# Minibinder substitutions against a FlgD Ig-like domain

The target is a FlgD Ig-like domain-containing protein from Bacteroidota bacterium.

Target sequence: MYVPTGFTPQDNDQALRIWKPVGMNLDQYQVVVINERGNVVFSSSKLDENGSPAEGWDGTTGGEQMPTGNYMWSISAKFKDGRVWDGTDLGDGNSNTYGFLLLIR

Starting binder: SLSKRFGERYDKKIVKRLIRMVKNLAKNYKKMSKAERKFIYRMLKHMYKDIKESGHESKELLELERVLKKALEKMKKMQ

Backbone model:
């Protein structure tokens, strides 16, 4: 499972316009994105037929565009084989089920 | 240890941002949906365990630990 570190809602590349975790074979899944004021600005539990996250965050909440800045993500996930996802690789052999993402406008 | 990885990964500014976010999450907790409250509580409990089990010596990480403990106690009373 891979968690993007940022996205650009106004990008020419459609894939960079949304923030969406990448994975497959999930049976349980929940993601939240939290702004610096402690408000949940995105949440989803939807999986597609491959057990992959089905929804991404476009950087809006209730139609309002969220500003450039750091947001916290957190994911709880379990694979169909019963393994609990224990976090993303942070590039040094460590992992966390929470982290930050950068929204750039 | 997890403490060294956490502390080395986040500079002082990022840790201060985490402290503010945890305080704000605790303030907003009662306004969240039941599903959101359950998720946020579990997330902060996991973060608290990571920080507590780390051998951290940073003043900011000690403060984050204290803020997490206080937030979790407050949230538990609201469930």
């Amino acid at each position: 499972m891979y968690v993007p570190t940022g996205f650009t809602p106004q990008d020419n590349d459609q894939a960079l316009r949304i923030w969406k975790p990448v994975g497959m074979n999930l049976d349980q899944y929940q993601v939240v994105v939290i702004n610096e004021r402690g408000n949940v600005v995105f949440s989803s539990s939807k999986l597609d037929e491959n057990g992959s996250p089905a929804e991404g965050w476009d950087g809006t909440t209730g139609g309002e565009q969220m500003p450039t800045g750091n947001y916290m993500w957190s994911i709880s996930a379990k694979f169909k084989d019963g393994r609990v996802w224990d976090g993303t690789d942070l590039g040094d052999g460590n992992s966390n089920t929470y982290g930050f993402l950068l929204l750039i406008r | 240890s997890l403490s060294k990885r956490f502390g080395e990964r986040y500079d002082k500014k990022i840790v201060k941002r985490l402290i503010r976010m945890v305080k704000n999450l605790a303030k907003n907790y009662k306004k969240m949906s039941k599903a959101e409250r359950k998720f946020i509580y579990r997330m902060l409990k996991h973060m608290y365990k990571d920080i507590k089990e780390s051998g951290h010596e940073s003043k900011e990480l000690l403060e984050l630990e204290r803020v997490l403990k206080k937030a979790l106690e407050k949230m538990k009373k609201m469930q």

All structures and outcomes here come from computed predictions, and no affinity has been measured.

## Helix 2 and neighboring positions

Round 1 changes the binder's A to K at position 35, E to D at 36, M to L at 47 and D to Y at 50. Against the incumbent, here the starting design, its predicted binding is judged worse. In the incumbent, A35 grazes target Q30, binder E36 rests on target V40, and M47 and D50 meet target Y98 through packing and a hydrogen bond, respectively. The variant cannot be placed reliably, and no single substitution can be blamed.

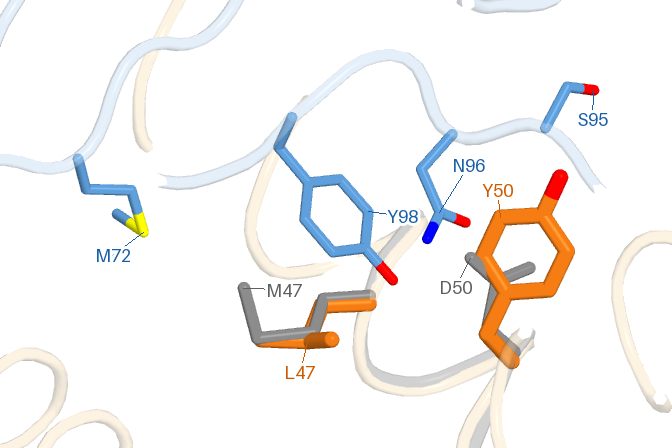
D to Y at 50 and M to L at 47, overlaid on the earlier pose near target M72 and Y98, with old side chains gray, new ones orange and target residues blue. The close-ups each come from a single predicted structure, whose polar contacts are dashed; the text goes by what most predictions agree on, which may be fewer bonds.

Round 2 substitutes F to W at position 6, F to W at 39, H to F at 46 and M to L at 47. This binder is predicted to hold the target more loosely. F6 and M47 originally pack against target Y98, which H46 only brushes, while F39 covers target Q30, V32 and S74 through S76. Larger rings may fit poorly, but the variant's placement is too uncertain to tell.

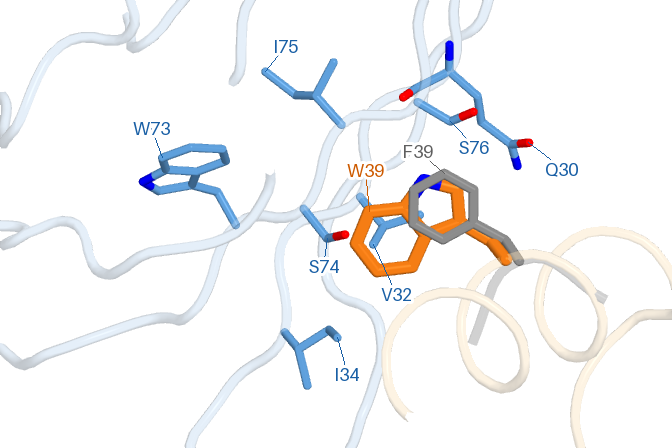
F to W at 39, overlaid on the earlier pose beside target Q30, V32 and S74 through S76.

Round 3 makes R to G at position 9, N to A at 24, I to E at 40 and M to Q at 43. Predicted affinity goes down. The set removes a faint contact with target L90 and the N24 side chain, which hydrogen-bonds to the backbone of target E36. It also puts polar groups where I40 and M43 pack against target I34. Burying them could be costly, although no dependable model of the complex confirms this.

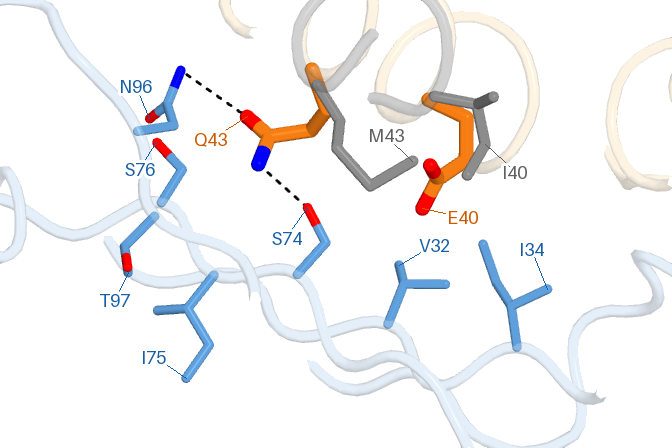
M to Q at 43 and I to E at 40, near target V32, I34 and S74.

With E to V at position 36 alone, the round 4 binder underperforms the incumbent in prediction. The glutamate lies against target V40, and the valine variant has no well-defined pose. A short, branched side chain may lack the reach or polarity this site needs.

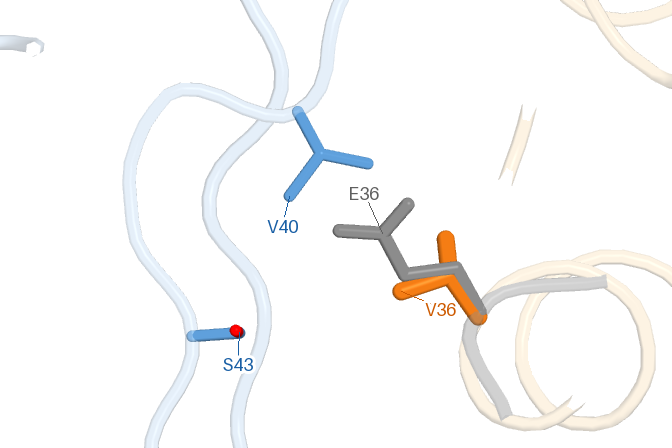
E to V at 36, overlaid on the earlier pose beside target V40 and S43.

## The N-terminal loop and the helices

Round 5 combines L to N at position 2, S to N at 3, L to I at 25 and H to D at 46, yielding a binder expected to grip more firmly. N2 now just reaches target N94, while position 3 still makes no lasting contact. I25 keeps the packing on target I34 but leaves G38, and D46 gives up the histidine's faint contact with Y98. Binder M21 also loses target I34, and N28 its hydrogen bond to the target G38 backbone. These contacts do not explain the gain, and all four substitutions carry forward together.

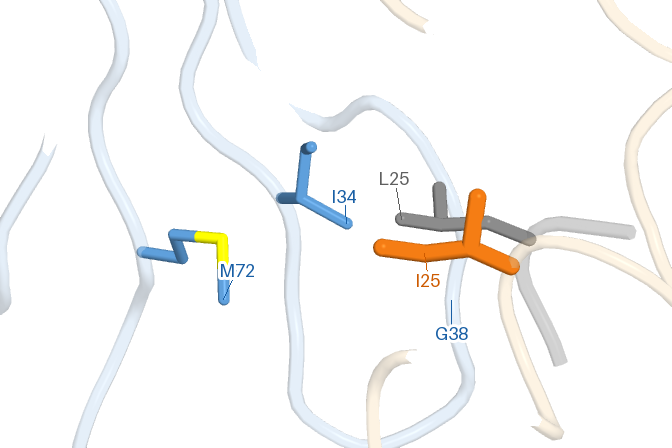
L to I at 25, near target I34, G38 and M72.

Round 6 introduces K to Q at position 31, F to Y at 39, M to Y at 47 and D to E at 50. Its computed binding is judged far worse than the incumbent's. K31 only skims target N39, but F39 covers the target's strands and M47 and D50 engage Y98. Several contacts are altered at once, and no credible pose emerges to separate their effects.

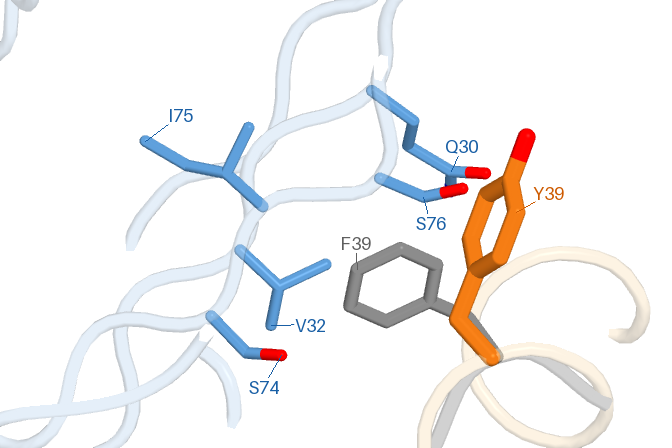
F to Y at 39, overlaid on the earlier pose near target V32, S74 and S76.

In round 7, K to A at position 77 gives a binder predicted to bind about as well as the incumbent. Neither side chain at this helix 3 position has a steady partner on the target. Binder R9 picks up packing on target N94 without evident benefit, and the incumbent stays.

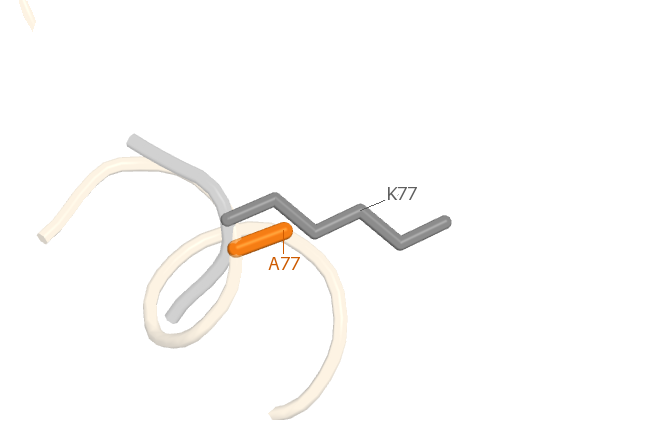
K to A at 77, with no target residue close enough to draw.

Round 8 tests E to R at position 8, and predicted affinity goes up. The glutamate has no lasting target contact, whereas the arginine hydrogen-bonds to the backbone of target L90. Its long, positive side chain may also suit a loop that contains the acidic target D92. Although binder M43 loses packing on target Y98, this variant becomes the incumbent.

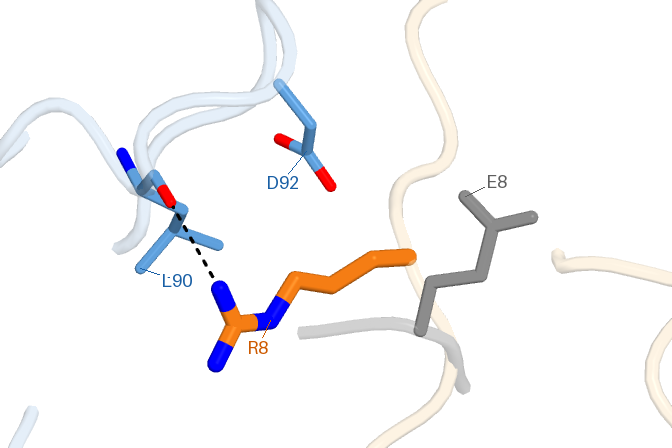
E to R at 8 near target L90 and D92, with the old binder overlaid on the new pose.

## The strand surface and its rim

With L to V at position 18 in place, the round 9 binder is modelled to fall far short of the incumbent. Both residues pack against target F100 from helix 1, so the contacts alone do not account for the drop. The shorter valine may fill the space less well, and its branching near the backbone is less favorable in a helix.

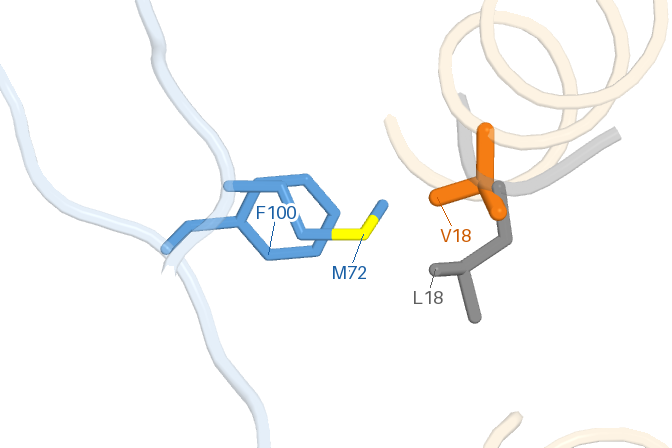
L to V at 18, beside target M72 and F100.

Round 10 isolates F to Y at position 39, yielding a binder predicted to grip less firmly. The tyrosine keeps the packing on target Q30, V32, S74 and S76, though not I75. It adds hydrogen bonds to the S74 side chain and the backbone from S74 through S76. These may fail to repay the cost of taking a hydroxyl out of water, so extra hydrogen bonds need not mean improvement.

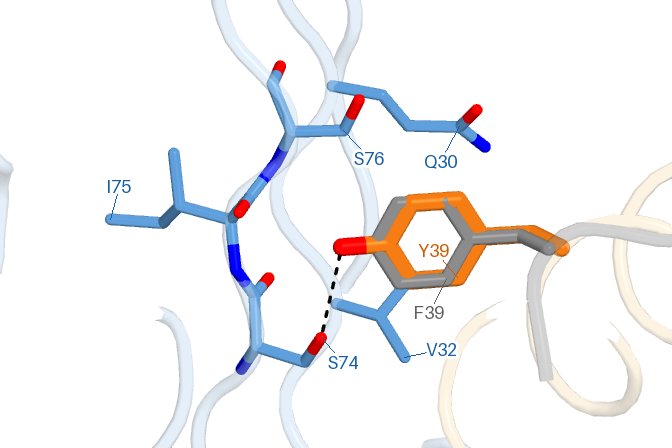
F to Y at 39, against target Q30, V32 and S74 through S76.

Round 11 substitutes M to E at position 21, and its predicted binding is judged far worse. The methionine spans target I34, N35, E36, M72 and F100. The glutamate retains only M72, and the binder shifts on the target. A carboxylate probably suits neither this largely nonpolar patch nor the nearby negative charge of target E36.

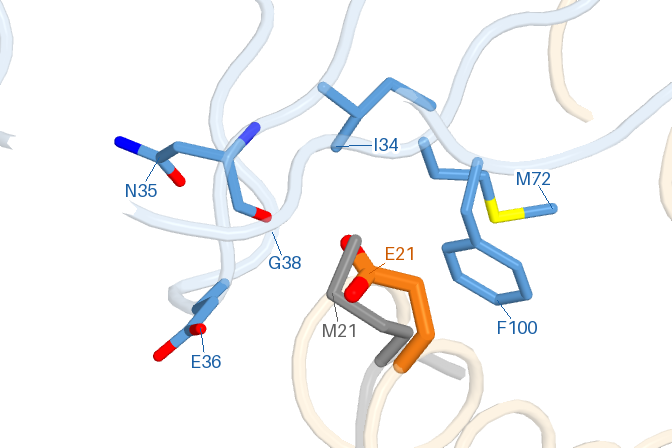
M to E at 21, among target I34, E36, M72 and F100.

In round 12, N to D at position 28 gives a binder expected to bind far more loosely. The asparagine hydrogen-bonds to target N39 and the R37 backbone while resting on G38. In the variant the binder moves, D28 bonds to target Y98 instead, I25 leaves target I34, and F39 leaves target S74 and I75. Aspartate has a similar shape but cannot donate a side-chain hydrogen bond, which may be what anchors this loop contact.

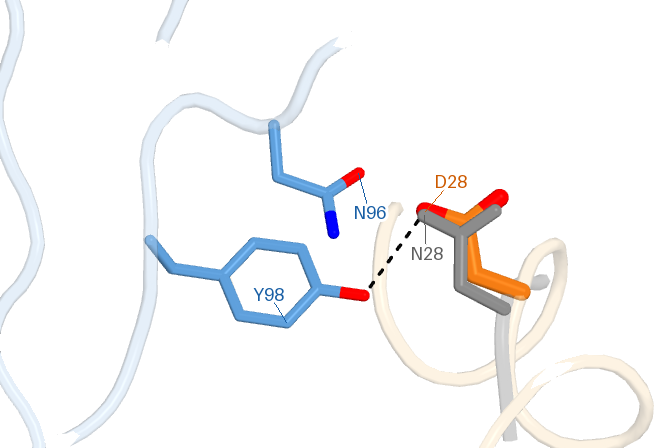
N to D at 28 near target N96 and Y98, with the old binder overlaid on the new pose.

## The target's E36 to V40 loop and adjoining strands

Round 13 makes S to V at position 1, N to F at 24, M to L at 32 and M to L at 43. Predicted affinity drops sharply. In the incumbent, S1 has no regular partner, M32 grazes target G38 and V40, and M43 packs on target I34, M72 and S74. N24 bonds to the target E36 backbone and lies against R37. The variant has no trustworthy placement, leaving the cause open.

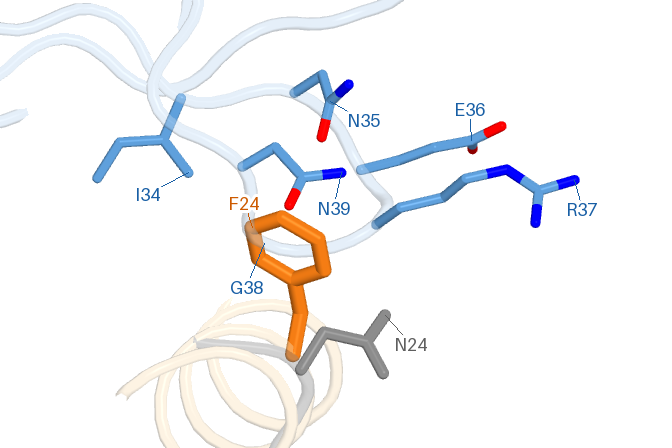
N to F at 24, overlaid on the earlier pose along target I34 through N39.

With only N to F at position 24, the round 14 binder is predicted to underperform the incumbent by a wide margin. Its pose is again unresolved. Phenylalanine cannot make the asparagine's hydrogen bond to the target E36 backbone and may crowd the loop. This substitution could by itself account for round 13, though that does not clear the others made there.

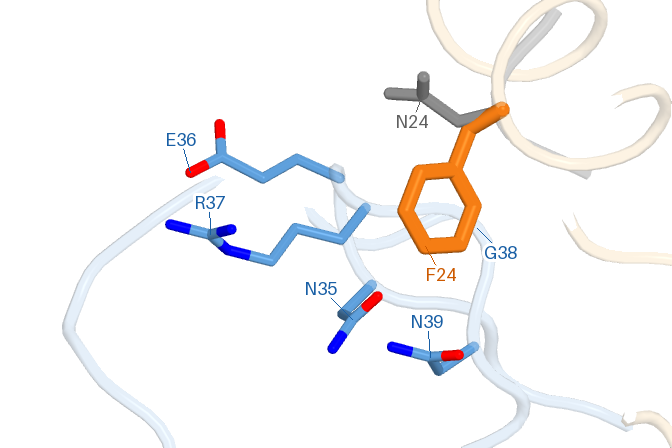
N to F at 24, overlaid on the earlier pose beside target E36, R37 and G38.

In round 15, G to I at position 7 yields a binder with about the same predicted grip. Neither residue at this loop position engages the target consistently, so the added hydrophobic surface apparently has nothing to cover. The substitution is not kept.

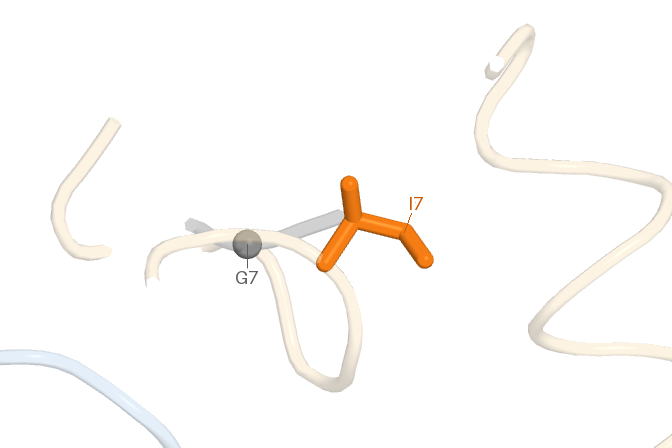
G to I at 7, with the old binder overlaid on the new pose and no target residue close enough to draw.

Round 16 tests M to Y at position 47 alone, and its computed binding is judged far worse. Both side chains pack against target Y98, so the contacts offer no clear explanation. A rigid ring may fit less readily than flexible methionine. The substitution could also have contributed to the loss in round 6.

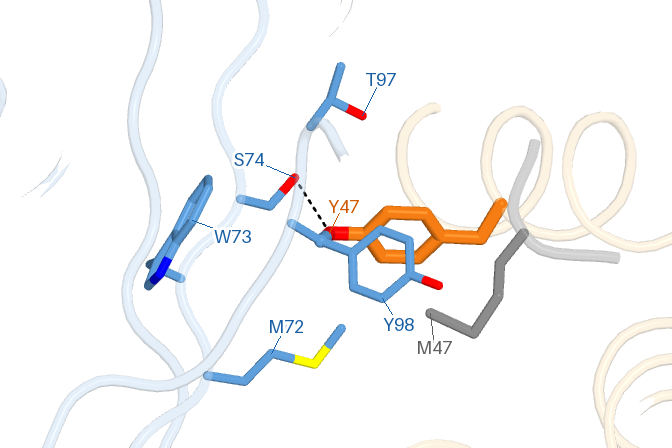
M to Y at 47, near target M72, S74 and Y98.

Round 17 combines R to Y at position 17, M to Y at 21, N to F at 24 and M to V at 32. This binder is predicted to bind far more loosely. Aromatic rings replace R17, which packs on target N70 and F100, as well as the broadly packed M21 and hydrogen-bonded N24, while valine shortens a residue that grazes target V40. The complex is not modelled with confidence. Because F24 is damaging alone, little can be concluded about the rest.

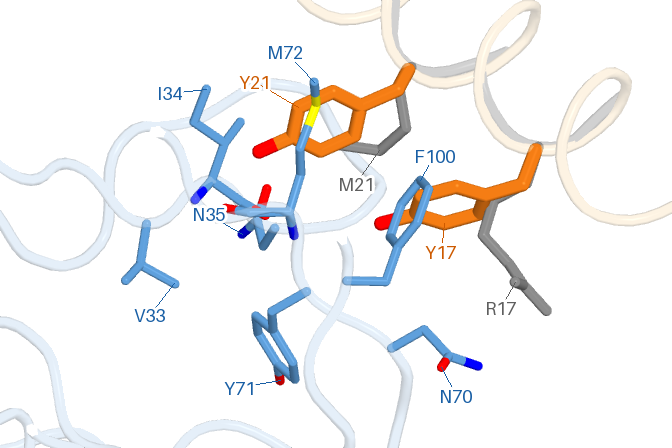
M to Y at 21 and R to Y at 17, overlaid on the earlier pose near target I34, N70, M72 and F100.

Round 18 substitutes F to L at position 39, and predicted affinity rises. The leucine keeps target Q30, V32, S74 and S76 and trades I75 for V31. New hydrogen bonds join the binder's A35 backbone to target Q30 and binder E36 to target S43, and N28 regains the target G38 backbone. A smaller nonpolar side chain may let helix 2 settle more closely than either ring allows. The variant becomes the incumbent.

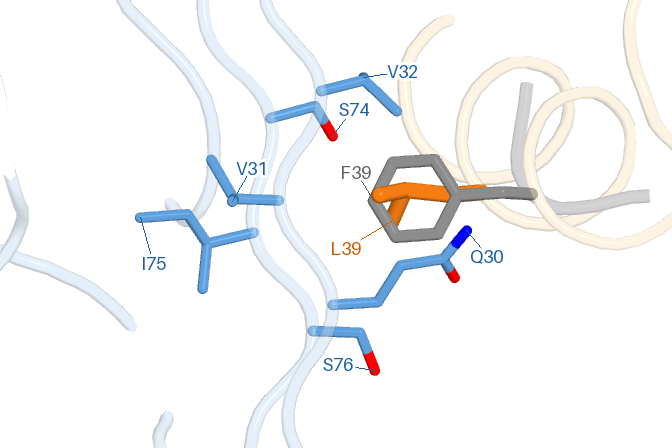
F to L at 39, against target Q30 through V32 and S74 through S76.

## The resulting interface

The round 18 design is the best overall, with a confidently modelled interface and predicted binding far better than the starting design's. It carries N2, N3, R8, I25, L39 and D46.

Final binder: SNNKRFGRRYDKKIVKRLIRMVKNIAKNYKKMSKAERKLIYRMLKDMYKDIKESGHESKELLELERVLKKALEKMKKMQ

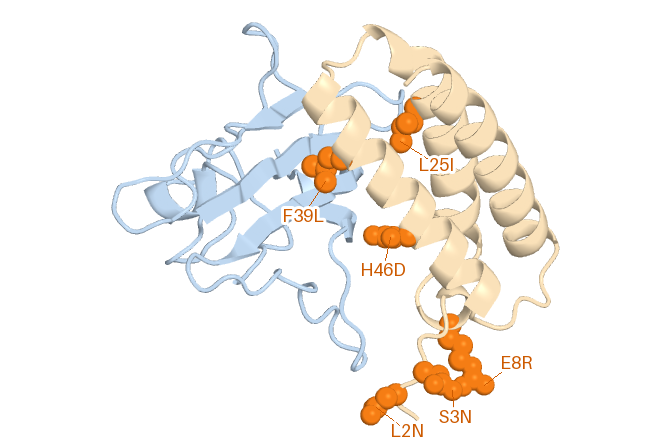
The whole final complex, with the target pale blue, the binder pale orange and side chains that differ from the start as orange spheres.

The predictions favor aliphatic side chains and methionine over the target's strands. On helix 1, binder I14, L18 and M21 cover target F100, the latter two also reach M72, and I25 meets I34. On helix 2, L39 and I40 share target V32, while M43 and M47 pack against Y98. Leucine is preferred to either aromatic tested alone at 39, and to valine at 18.

Around this core, the models favor specific polar residues. Binder N24 and N28 bond to the target loop from E36 to N39, and binder E36, R42 and D50 bond to target S43, S76 and Y98, respectively, although 42 and 50 are not tested singly. Arginine is favored over glutamate at 8, even though its bond to target L90 is not among the final model's contacts.

The substitutions tried at 7 and 77, away from the target, make little difference. The predictions argue against an acidic residue at 21 or 28, valine at 18 or 36, phenylalanine at 24, and tyrosine at 39 or 47.